# Fitting a minibinder to RecX

The binder covers a mostly helical surface of the regulatory protein RecX from Bacteroidota, where tyrosines lie among lysines and arginines. It is a 69-residue minibinder with three helices. Structures and outcomes here are computed, and no affinity has been measured.

Target sequence: MPISFTEDEKIIIEKIQSYCLYQDRCIKEVKNKLYSFKVSSQLVENIVEYLIDNDYLNEERYTKMFIQGKLRIKKWGRIKLKYELKSKGIDIKIINEHINQINEEDYIEYFNEFSTNKIKFLKGTLDQKKRSFINYFTYRGWENDLIYQKLRDIN

Starting binder: LKGLSPAQLSRAFMEFWISMVKAIKAARGIPDDDDSDDEVDDALVEEVVATDPLAQEMQQLMLEQAEAQ

Co-folded model of the target and the binder:
Amino acid sequence: MPISFTEDEKIIIEKIQSYCLYQDRCIKEVKNKLYSFKVSSQLVENIVEYLIDNDYLNEERYTKMFIQGKLRIKKWGRIKLKYELKSKGIDIKIINEHINQINEEDYIEYFNEFSTNKIKFLKGTLDQKKRSFINYFTYRGWENDLIYQKLRDIN
Amino acid sequence: LKGLSPAQLSRAFMEFWISMVKAIKAARGIPDDDDSDDEVDDALVEEVVATDPLAQEMQQLMLEQAEAQ
């Protein structure tokens, strides 16, 4: 890629660099942000290449941080993590690699923690509690065998 | 729906939820991003189950699969 940018292009690059430094971004997010600046398609591709070459963009780093944050904070399971990463245009090989790197024992421990805590706040009849539990963890993309096993603990 | 394995059913149900929640947020002008409010999402999920026959059928099938284990 040509290294020389115009003065107007340097202003755009400084803005997009700040956007990437605030938090990890995927390529799709960066392209959409650049389009909002009304940058030509060719300039968008050149800027994205520059950002990748200078490690402002790294989709492996993005995927790793996404999984850690959404699992721990949003309580998303693997099924939803994969689904949402696909929607962000992340390469399926990168997705599968990082999903498979989740330590299985840690993953199950997260589920047991989240599900035990959720059970404390369920309301209504036993049937209503089971239905709400299924809704909550299915929407968050946890595996059915984990969900079904835990239903037995609901009273 | 009846021909789906437990894993296929739960994945289909999740995808249905995500699609319905996104559509409702768009129709109501509610922002939808990765950091969206969990309480809003949970309320919309419950609303969909209360009103949508397909959602009710999928939930009932999951309950039946769980009981069969």

Each candidate is compared with the reference, the best design so far, and its swaps carry forward only if it takes that place. Swapped residues belong to the binder, and the residues they touch belong to RecX.

1. E46, in helix 2, hydrogen-bonds to N135, while the terminal Q69 rests on Y148 and makes a backbone hydrogen bond with R152. Should we expect E46→W with Q69→R to keep, gain or lose binding? Likely to keep it. W46 trades the bond for packing on S132, and R69 forms a salt bridge with D145 but sits near the like-charged R152. Gains and losses may cancel.

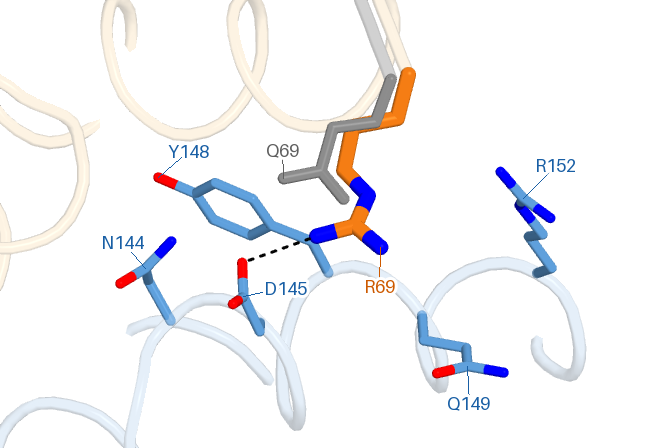
Q69→R near RecX D145, Y148 and R152, with the old side chain gray, the new one orange and target residues blue. The close-ups each come from a single predicted structure, whose polar contacts are dashed; the discussion ignores those that don't recur across predictions.

2. M14, in helix 1, nestles among I79, K80, Y83, T138, Y139 and G141. Is M14→Q predicted to be harmful or helpful? Very harmful, apparently. Glutamine bonds to the backbone of W142 and loses touch with K80, Y83 and Y139. The likely cost is its amide, which must shed water to enter this partly greasy pocket.

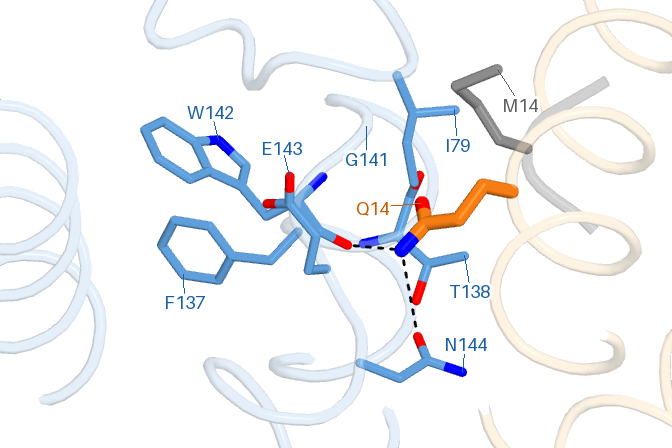
M14→Q near RecX I79, T138, G141 and W142.

3. M14→F puts an aromatic ring into the methionine's pocket between I79, Y83 and Y139. Is predicted binding stronger or weaker? Neither; about equal. Phenylalanine keeps the same neighbours except T138, and probably stands in as another nonpolar side chain.

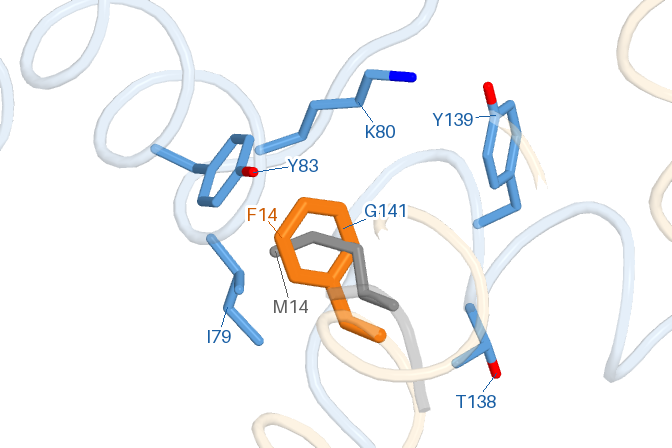
M14→F among RecX I79, K80, Y83 and Y139.

4. In helix 3, Q59 hydrogen-bonds to R131 and N135, and L63 lies against R131 and I134. Are Q59→F and L63→M likely to reinforce the interaction? No, they likely undermine it. F59 touches R131 and I134 but cannot make those bonds, M63 touches only I134, and binder Q60 loses its bond to R131. The broken polar network is a plausible cause, though neither swap is isolated.

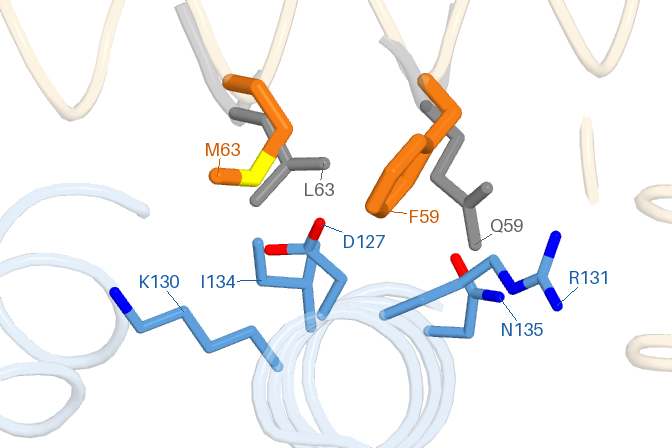
Q59→F and L63→M beside RecX R131, I134 and N135.

5. I18, in helix 1, sits against K80, Y83 and Y139. What is the predicted verdict on I18→W? Neutral; binding is flat. Tryptophan adds contact with I79 and a bond to the backbone of Y139, but binder M14 loses K80, Y83 and Y139. The big ring seems to take over its neighbour's contacts.

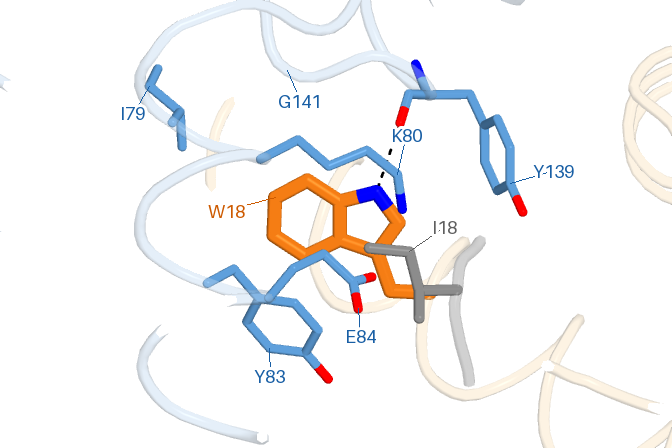
I18→W among RecX I79, K80, Y83 and Y139.

6. V49, in helix 2, only grazes N135. What is the computed binding outcome of V49→I? No meaningful shift. Isoleucine also just brushes N135, so its extra carbon probably buries little.

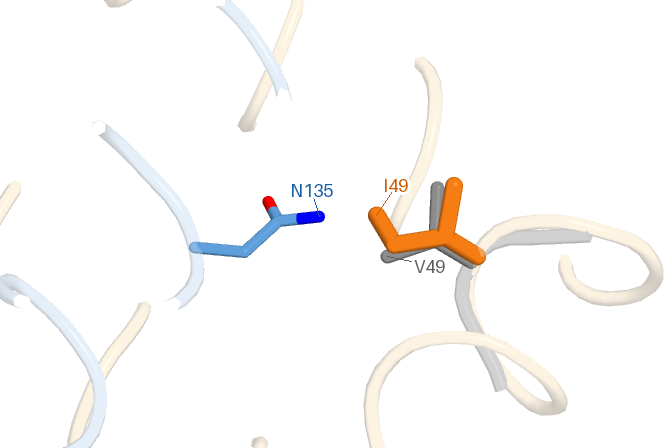
V49→I beside RecX N135.

7. Q69→I replaces the terminal glutamine, which contacts Y148 and R152. Is this candidate expected to keep, gain or lose binding? Likely to keep it. Isoleucine stays on Y148 while the backbone bond to R152 disappears, suggesting that this bond is worth little.

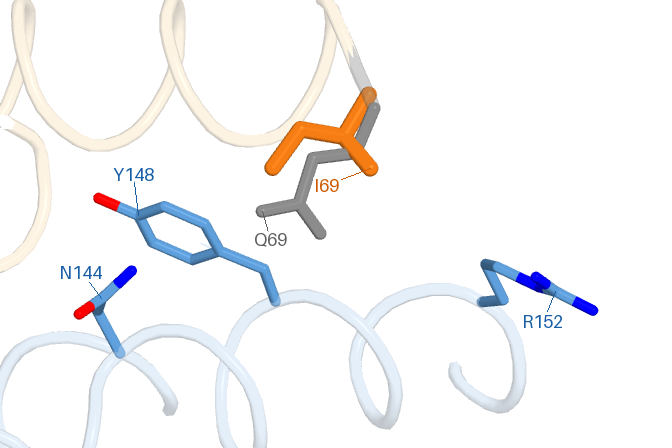
Q69→I near RecX Y148 and R152.

8. D41, in helix 2, both touches and hydrogen-bonds to Y139, while L63 leans on R131 and I134. Are D41→E and L63→M together predicted to harm or help? They help, apparently, and this candidate becomes the reference. E41 keeps both interactions with Y139, and M63 extends its packing to K130. Longer side chains may reach their partners more comfortably, but the credit cannot be divided between them.

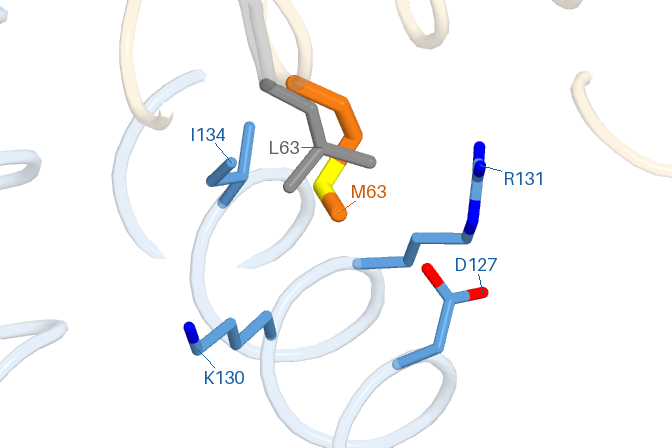
L63→M beside RecX K130, R131 and I134.

9. D38, in helix 2, lies against K74 and forms a salt bridge with it. Does D38→I make modelled binding stronger or weaker? Neither; about equal. Isoleucine keeps the packing without the charge, and binder D34 gains a backbone bond with K74. The bridge may matter little because water competes for exposed charges.

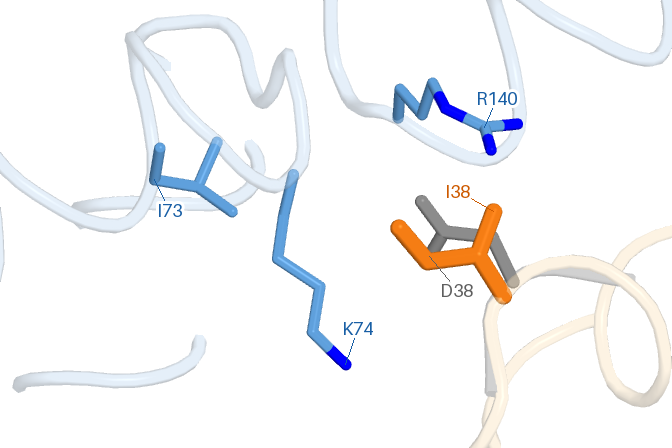
D38→I near RecX I73, K74 and R140.

10. The loop residue D34 touches K70, makes a backbone hydrogen bond with it, and forms a salt bridge with K88. Is D34→S likely to reinforce the interaction? No, it likely leaves it as is. Only the backbone bond survives, which suggests that the acid is dispensable.

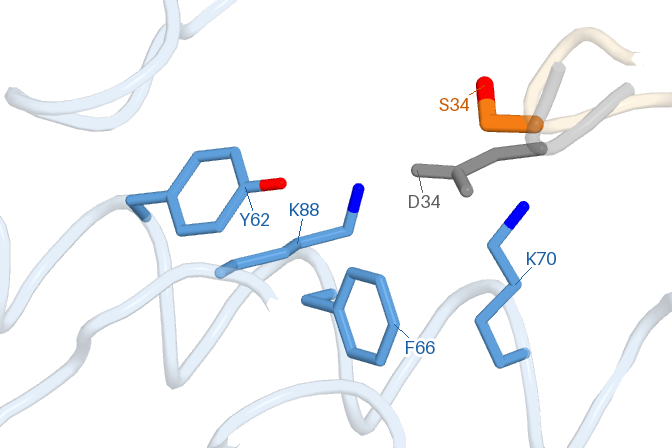
D34→S near RecX K70 and K88.

11. A7, in helix 1, makes a backbone hydrogen bond with N144, and E41 bonds to Y139. What verdict do the predictions give A7→V with E41→A? Unfavourable; binding goes down. V7 hardly reaches N144, A41 touches Y139 without bonding to it, and binder W17 loses N135 and T138. The missing bond to Y139 is a reasonable suspect, although either swap could be responsible.

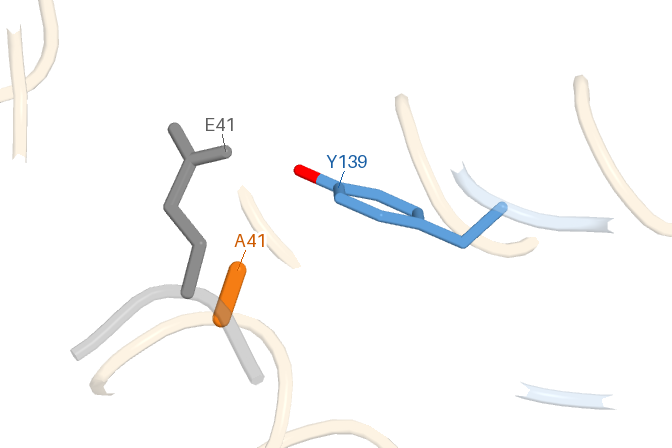
E41→A beside RecX Y139.

12. W17, in helix 1, spreads over N135, T138 and Y139. What is the predicted binding outcome of W17→Q? An improvement, so Q17 joins E41 and M63 in the reference. Glutamine stays against Y139 and hydrogen-bonds to its backbone, while binder Q59 regains a bond to the backbone of R131. A slim polar side chain may suit this spot better than a bulky ring.

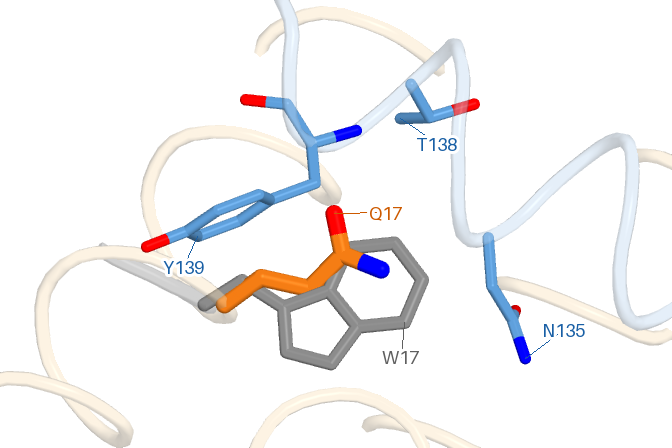
W17→Q beside RecX N135, T138 and Y139.

13. I18→S shrinks the residue lying against K80, Y83 and Y139. Should this candidate keep, gain or lose binding? It is predicted to keep it. Serine leaves Y139, still touches Y83 and hydrogen-bonds to K80, perhaps offsetting the lost packing. With tryptophan also tolerated, size seems unimportant here.

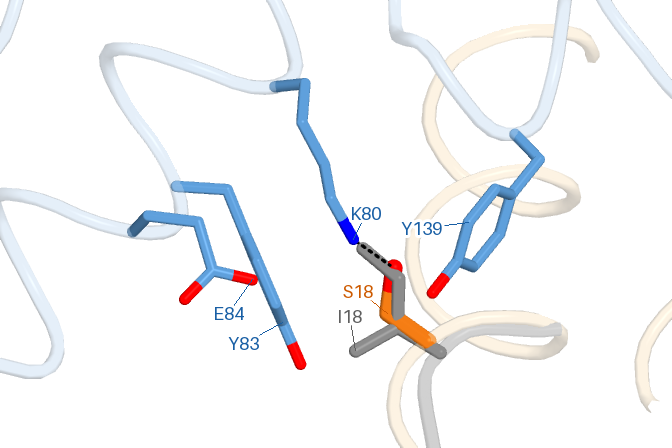
I18→S near RecX K80, Y83 and Y139.

14. M14 still fills the pocket lined by I79, K80, Y83, T138, Y139 and G141. Is M14→T harmful or helpful in the model? Neither, apparently. Threonine touches only I79 and T138 and bonds to the backbone of T138, while binder Q17 gains bonds to N135 and T138. These may compensate. Since threonine gives up much the same packing as glutamine did, lost contacts alone cannot explain the earlier drop, though the reference has also changed.

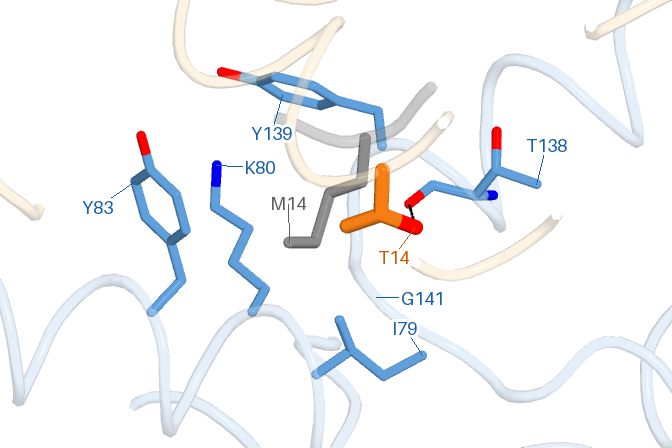
M14→T among RecX I79, Y83, T138 and Y139.

15. D42, in helix 2, touches Y136 and forms a salt bridge with R140, and Q65, in helix 3, hydrogen-bonds to Y148. Is expected binding stronger or weaker with D42→T and Q65→I? Neither; about equal. T42 keeps Y136 and holds R140 with a hydrogen bond, while I65 simply rests on Y148. Keeping these partners may be enough.

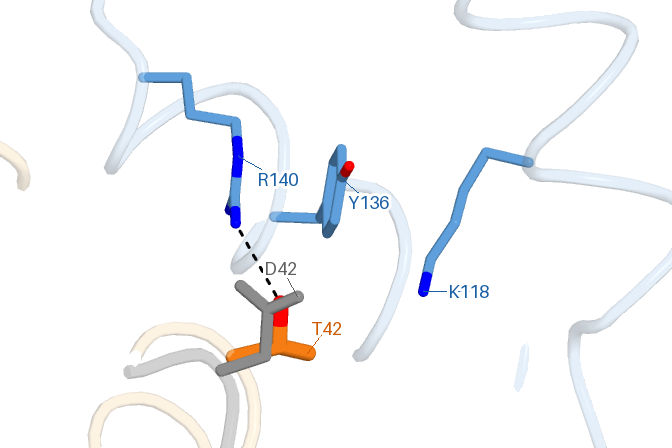
D42→T near RecX Y136 and R140.

16. A7 now only skims N144, and V21, further along helix 1, touches Y139. Are A7→H and V21→I likely to reinforce the interaction? No, they likely leave it unchanged. H7 makes a backbone bond with N144, I21 stays on Y139, and binder Q17 moves its bond from the backbone of Y139 to that of N135. The changes seem too small to matter.

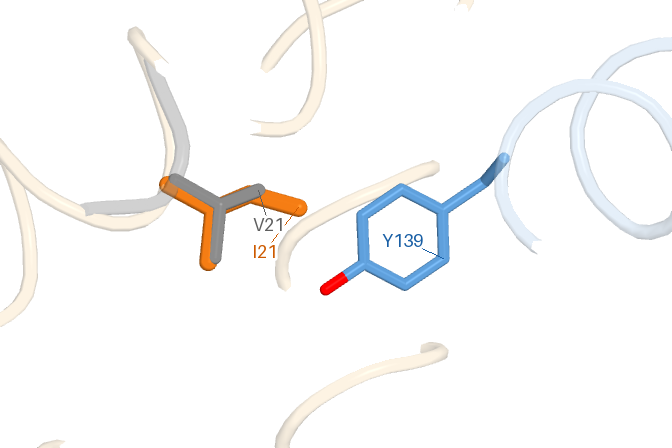
V21→I beside RecX Y139.

17. E15, in helix 1, rests on Y83. What is the computed verdict on E15→D? Neutral; binding holds level. The shorter aspartate scarcely reaches the ring, so that contact is probably minor.

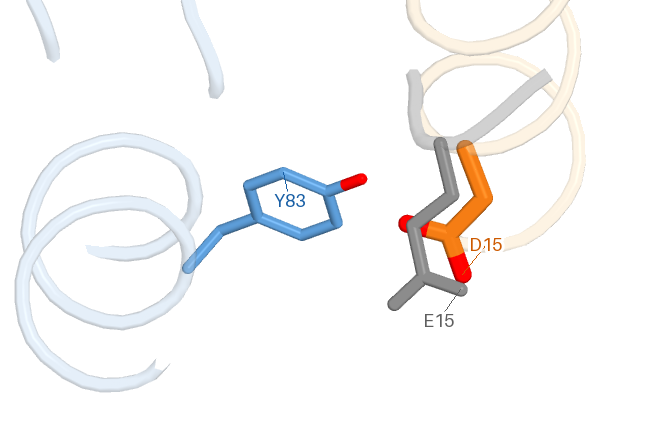
E15→D beside RecX Y83.

18. M63 lies across K130, R131 and I134, and Q69 sits on Y148. What binding outcome is predicted for M63→H with Q69→W? No meaningful shift. H63 gives up K130 and I134 but hydrogen-bonds to D127, and binder E67 forms a salt bridge with K130. W69 adds packing on D145 and a backbone bond with R152. The new contacts may only replace what is lost.

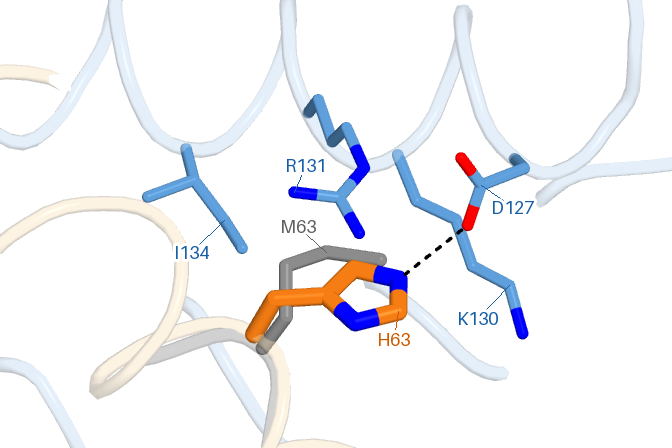
M63→H among RecX D127, K130, R131 and I134.

The best design overall is candidate 12, carrying W17→Q, D41→E and L63→M. Its modelled interface is a confident one, and it is predicted to bind far better than the starting binder.

Final binder: LKGLSPAQLSRAFMEFQISMVKAIKAARGIPDDDDSDDEVEDALVEEVVATDPLAQEMQQLMMEQAEAQ

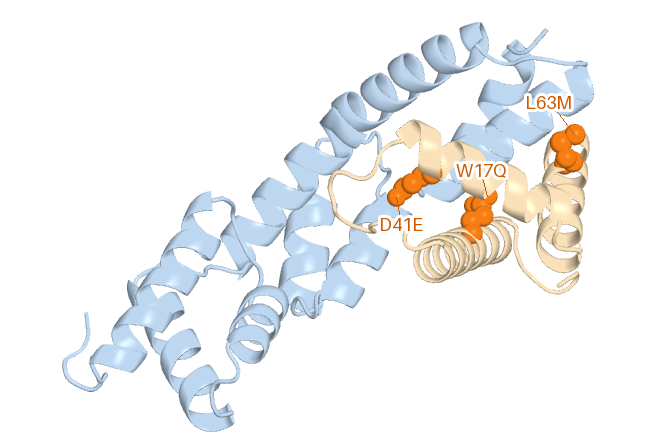
The final complex, with RecX pale blue, the binder pale orange and the side chains that differ from the start as orange spheres.

So what does RecX want? The predictions favour a binder gathered around target Y139, which binder M14, Q17, I18, V21, E41 and V45 all touch. Position 17 does better with glutamine, able to bond to the target backbone, than with tryptophan. Position 41 appears to suit an acid that hydrogen-bonds to Y139, though the evidence comes from paired swaps. The pocket at position 14 accepts methionine, phenylalanine or threonine.

On helix 3, the predictions favour keeping Q59, with its bonds to target R131 and N135. Methionine at 63 covers target K130, R131 and I134, but it appears in both a better and a worse pair, so its own value is uncertain. Binder positions 15, 18, 34, 38, 49 and 69 tolerate the single swaps tried, and the salt bridges at 34 and 38 each look optional.

The clearest thing to avoid is glutamine at 14. Phenylalanine at 59 and alanine at 41 also deserve caution, since each removes hydrogen bonding and belongs to a pair predicted to weaken binding.